Side-chain recognition in a minibinder against UreE

The target is the urease accessory protein UreE from Rhodobacter capsulatus, and the starting design is a helical minibinder of 63 residues.

Target sequence: MSLMHRASRVLPAGGWSGAADHIALDYEARFLRRKRLVAASGAEFLVDLPEVTNLRGGEAFALEDGRLIEVRCGLEPVLVVTGDLTRLAWHVGNRHTPCQIEPDRLLIRDDHVLETMLRGLGARVERRMEPFRPESGAYGSGRTMGHDHGPFHVHA

Starting design: SRTARVRRLARLFRRLVRLFTPGAQERLRTRFRRALRQGDEDDAERVVAMLAHDTGLDYAALR

Predicted structure:
Amino acid sequence: MSLMHRASRVLPAGGWSGAADHIALDYEARFLRRKRLVAASGAEFLVDLPEVTNLRGGEAFALEDGRLIEVRCGLEPVLVVTGDLTRLAWHVGNRHTPCQIEPDRLLIRDDHVLETMLRGLGARVERRMEPFRPESGAYGSGRTMGHDHGPFHVHA
Amino acid sequence: SRTARVRRLARLFRRLVRLFTPGAQERLRTRFRRALRQGDEDDAERVVAMLAHDTGLDYAALR
């Protein structure tokens, strides 16, 4: 096919309905500016965003032809951590590690040094293939419903 | 120019990667160098943006 539809916008979760197609992207693959991708249907499209964007599960690429392609979080190697979650999460946060927090477990991306540290703190650590949806970095910023009034700034 | 972009990305990468554990640093350096060896500057940029995000920083403000 010599023609390929372009996605120049991302729609936030809850701001769209009726996607005809989807794509599974792991955590690293959800950071995009310009890249050719293939949706689950086999349709090729070009992501072409003005800035590198951290896509989230439940968002959608809006193609120029009006189609929507839902972003889903793909399976990837994670460490599933159980134990004293409050203290464990504090230690994970101290090491600038993206962390998914659930009522009964934490998830982090596979990292041998962190695995050793967590086990040394008494945690049970299991390696699994799961979607990874870590906590957001900053309050109220990003692409959610247009609540961001300015560029998100670095906190030193 | 493309060379200036690569230099800026490399400087940002070096500043960000030191915030990670030693094991993560080695993996991230390998990943970033691979993107550069392949001439894939967009891939190198998304690695740097991911590192900024992982450390709670706004990549757009850093560029």

The binder rests mainly on its third helix. There, Arg46, Met50, His53 and Asp54 cover the target's Tyr27, Glu28 and Phe31, while Glu45 and Ala49 lie against target Val52. Binder Leu19 and Thr21 reach a second patch, formed by the target's Arg95, His96, Asp111 and Leu114. All structures and mutational effects described here come from computation, not from experiment.

1. The mutation R46V is predicted to be strongly beneficial, and it gives the new running best. Binder Arg46 forms a salt bridge with target Glu28, but also brings its positive charge near target Lys35. Valine instead nestles against the target's Phe31, Leu32 and Val52. The binder shifts, and its Arg27 takes up a salt bridge with Glu28. A compact hydrophobic side chain probably suits this nonpolar patch better, especially when another residue can pair with the nearby acid.

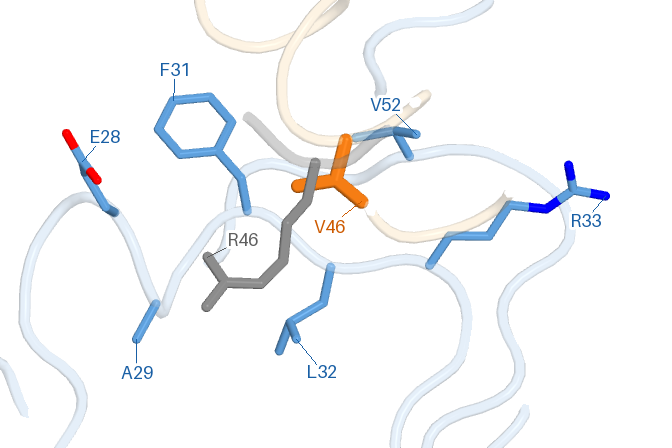
R46V beside target Glu28, Phe31, Leu32 and Val52, with the old side chain in gray, the new one in orange and target residues in blue. In every panel, a dashed line is a polar contact in that particular model; a bond that most other predictions lack is treated as absent in the text.

2. D58R+A60R is predicted to be neutral, leaving the running best unchanged. In the binder's tail, Asp58 sits near the like charge of target Asp148, whereas Arg58 hydrogen-bonds to the backbone of target Gly150 and Phe152 and lies along Pro151 to His153. Binder position 60 goes from no lasting contact to grazing target His149. The pose moves, but the added tail contacts bring no net advantage.

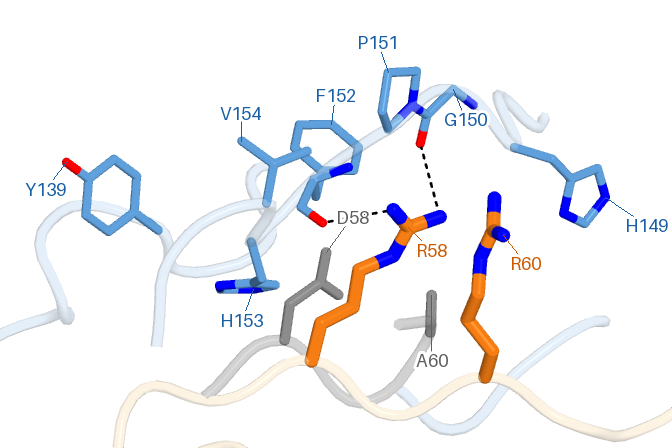
D58R+A60R with target Tyr139 and the stretch from His149 to Val154.

3. The pair T21R+T55H is predicted to be deleterious and is discarded. Binder Thr21 hydrogen-bonds to target Asp111 and fits against it, and arginine replaces this with a salt bridge. Binder His55 keeps the threonine's contact with target His96 and adds a backbone hydrogen bond. Meanwhile the binder moves, and its Arg31 loses the salt bridge to target Glu28. The larger side chains may disturb the seating, though neither mutation can be blamed alone.

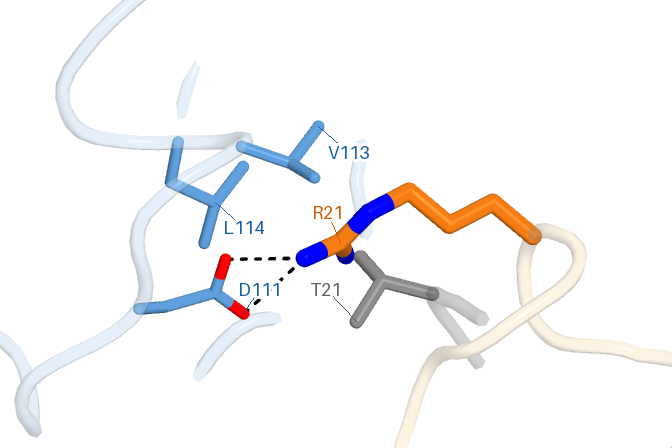
T21R near target Asp111, Val113 and Leu114, with the old binder laid onto the new pose.

4. For H53F, the predicted effect is slightly deleterious, so histidine stays. Both rings lie against target Phe31 and Met145, but phenylalanine cannot make the histidine's hydrogen bonds to target Tyr27 and Asn54. It reaches target Gly142 as the binder resettles. A larger, wholly nonpolar ring seems a poorer match for this partly polar site.

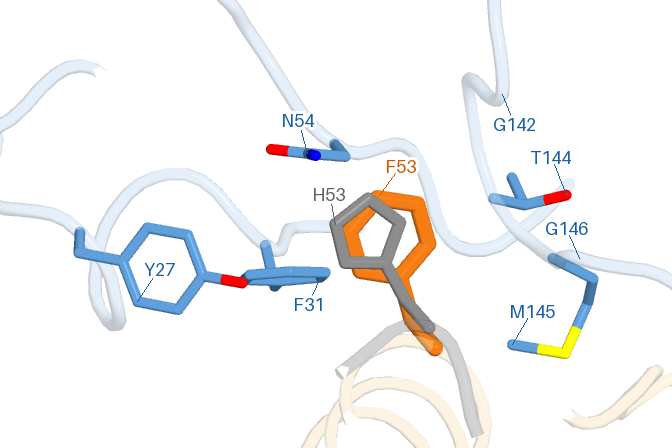
H53F among target Tyr27, Phe31, Asn54, Gly142 and Met145.

5. G23P is predicted to be beneficial and joins the running best. Gly23, at the start of the binder's second helix, has no persistent partner, while proline rests on target His112 and Val113. The gain plausibly comes from covering this unused surface. Proline is also generally well tolerated in the first turn of a helix.

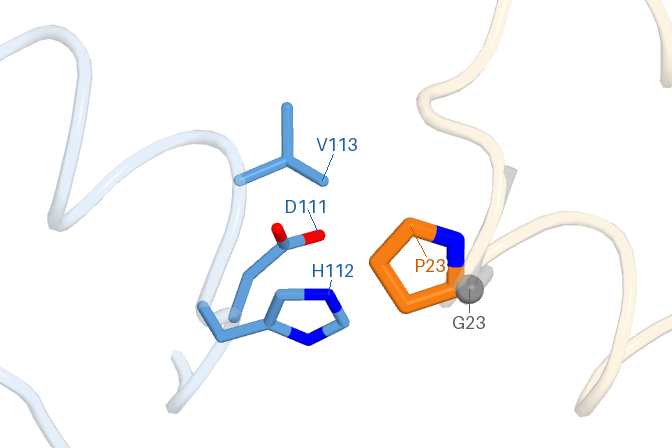
G23P facing target Asp111, His112 and Val113.

6. A slightly beneficial effect is predicted for L28Q+T55A, and both mutations are carried forward. Binder Leu28 only brushes target Glu28, whereas glutamine hydrogen-bonds to it. Binder Ala55 gives up most of the threonine's contact with target His96, which binder Phe20 now meets. An amide is a more natural neighbor for a carboxylate than a hydrocarbon is, but this step does not separate the contributions of the two mutations.

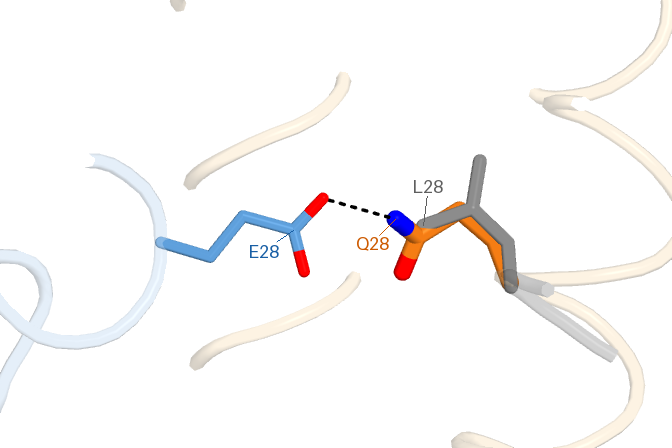
L28Q next to target Glu28.

7. A24Y+A61H is predicted to be neutral and is not adopted. Binder Ala24 skims target Asp111, and the much larger tyrosine still makes only glancing contact with target Glu28, Arg109 and Asp111. Binder position 61 finds no stable partner as either residue. Elsewhere, binder Arg63 loses its salt bridge to target Glu51 without an evident net cost.

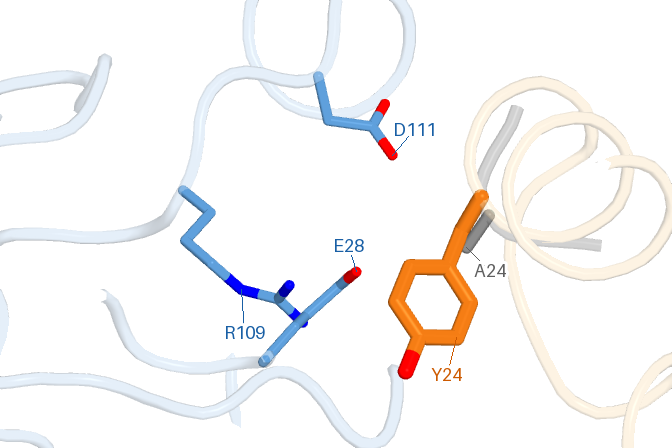
A24Y with target Glu28, Arg109 and Asp111.

8. The reversion P23G is predicted to be deleterious, and proline is retained. Glycine gives up the ring's contacts with target Asp111, His112 and Val113, and the salt bridge from binder Arg27 to target Glu28 also disappears. This agrees with step 5 in suggesting that the position needs a side chain.

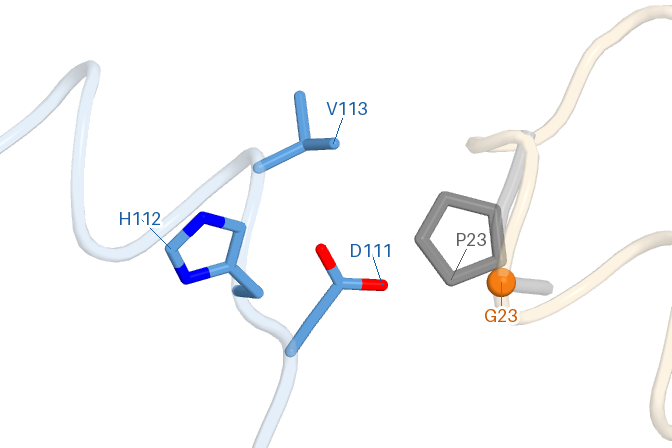
P23G opposite target Asp111, His112 and Val113.

9. At the same position, P23Y is predicted to be neutral, so the running best stands. Tyrosine keeps contact with target Asp111 and His112, while the neighboring binder Pro22 takes over Val113. Since such different side chains perform alike, covering this surface probably matters more than proline's particular rigidity.

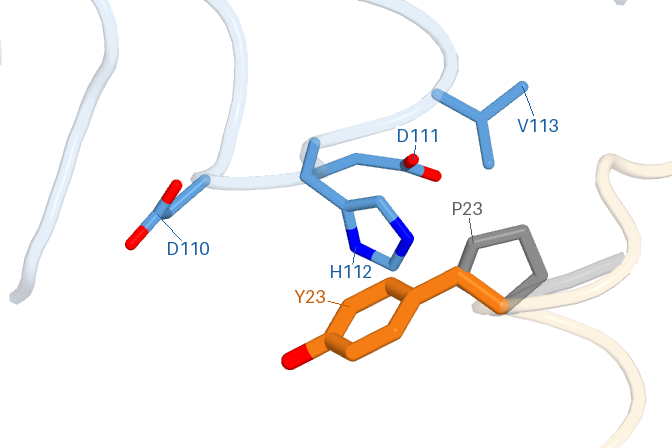
P23Y alongside the target segment from Asp110 to Val113.

10. The prediction for H53T is neutral, and the mutation is not kept. In the current running best, His53 touches target Phe31 and Met145 but no longer shows its earlier hydrogen bonds. Threonine preserves only the Phe31 contact. Taken with step 4, this suggests that an aromatic ring is unnecessary and some polarity is welcome, although the two steps start from different designs.

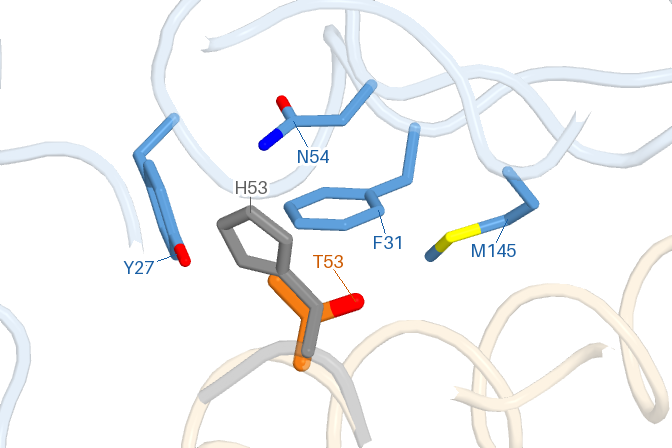
H53T among target Tyr27, Phe31, Asn54 and Met145.

11. D42W is predicted to be neutral, and aspartate remains. Binder Asp42 forms a salt bridge with target Arg34, while tryptophan lies against both Arg33 and Arg34. Aromatic rings commonly associate with arginine, so one favorable interaction may simply replace another.

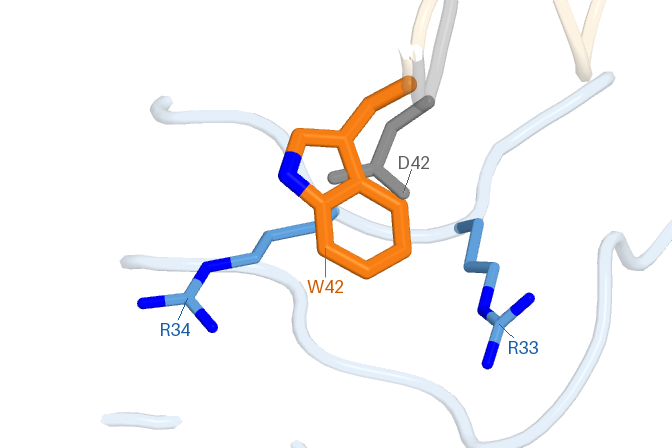
D42W beside target Arg33 and Arg34.

12. With A55S, the predicted effect is neutral and the running best is unchanged. Alanine and serine both make only marginal contact with target His96, and the added hydroxyl finds no hydrogen-bond partner on the target. Binder His53 trades target Met145 for Ser141, with no overall gain.

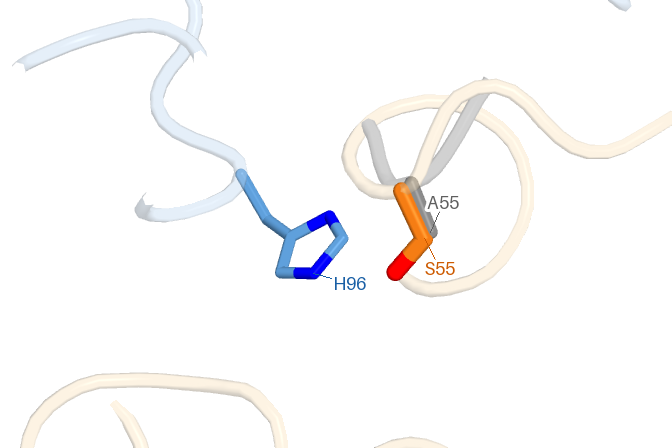
A55S near target His96.

13. R27Y is predicted to be slightly deleterious and is set aside. Binder Arg27 forms a salt bridge with target Glu28, despite lying near the positive charge of target Arg109. Tyrosine removes that repulsion, and it both touches and hydrogen-bonds to Glu28. The small loss suggests that charge pairing is worth more here, though contact between binder Pro23 and target Asp111 also lapses.

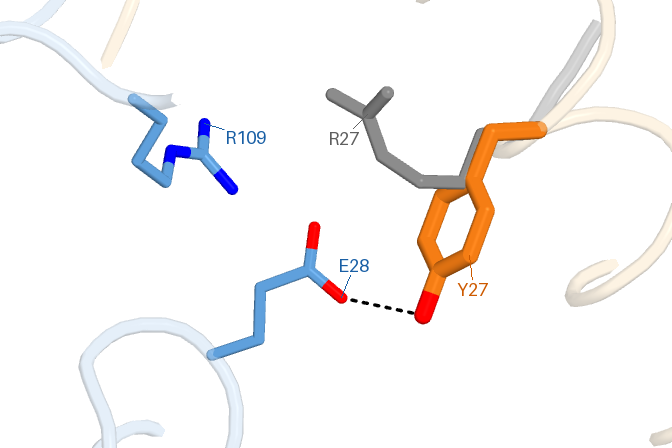
R27Y with target Glu28 and Arg109.

14. F20S+D42Y is predicted to be neutral, and neither mutation is carried forward. Binder Phe20 rests on target His96, whereas serine merely grazes target Arg95. Binder Tyr42, like the earlier tryptophan, exchanges the salt bridge for contact with target Arg33 and Arg34. The binder also shifts, bringing its Ala49 and His53 against target Phe152, so gains and losses may be cancelling.

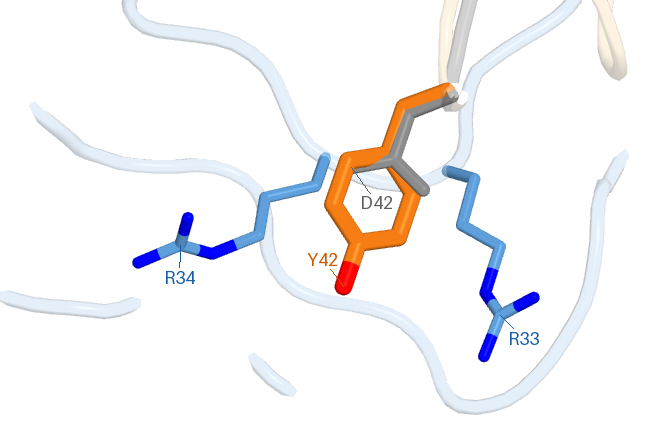
D42Y beside target Arg33 and Arg34.

The best design overall is the one reached in step 6. It carries R46V+G23P+L28Q+T55A and is predicted to be far better than the starting design, with a confidently modelled interface.

Final design: SRTARVRRLARLFRRLVRLFTPPAQERQRTRFRRALRQGDEDDAEVVVAMLAHDAGLDYAALR

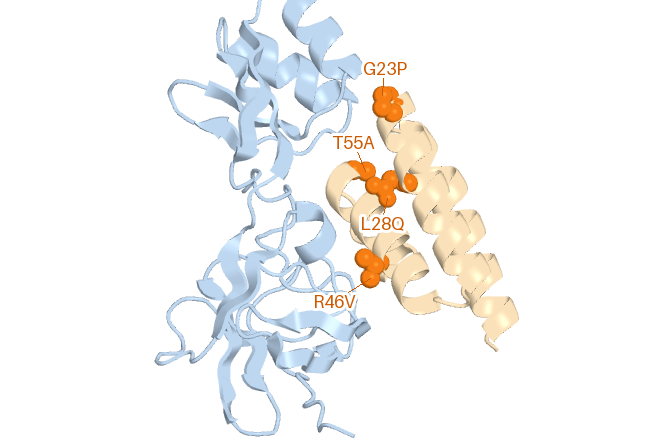
The whole final complex, with the target in pale blue, the binder in pale orange and the side chains that differ from the start as orange spheres.

Against this target, the predictions favor above all a compact hydrophobic residue at binder position 46, facing the target's Phe31, Leu32 and Val52. Binder Ala49 and Met50 extend this nonpolar contact, and binder Asp54 borders it with polar links to target Tyr27 and Arg109. The predictions also favor a side chain at binder position 23 that covers the surface around target His112, with proline and tyrosine serving about equally. Target Glu28 appears best met by positive charges and hydrogen-bond donors, here the binder's Arg27, Gln28 and Arg31.

The binder choices predicted to be unfavorable are arginine at 46, glycine at 23, arginine at 21 combined with histidine at 55 and, more mildly, phenylalanine at 53 or tyrosine at 27. Position 42 accepts either an acid or an aromatic ring against the target's arginines, position 53 accepts histidine or threonine, and the mutations tried in the binder's tail bring no predicted benefit.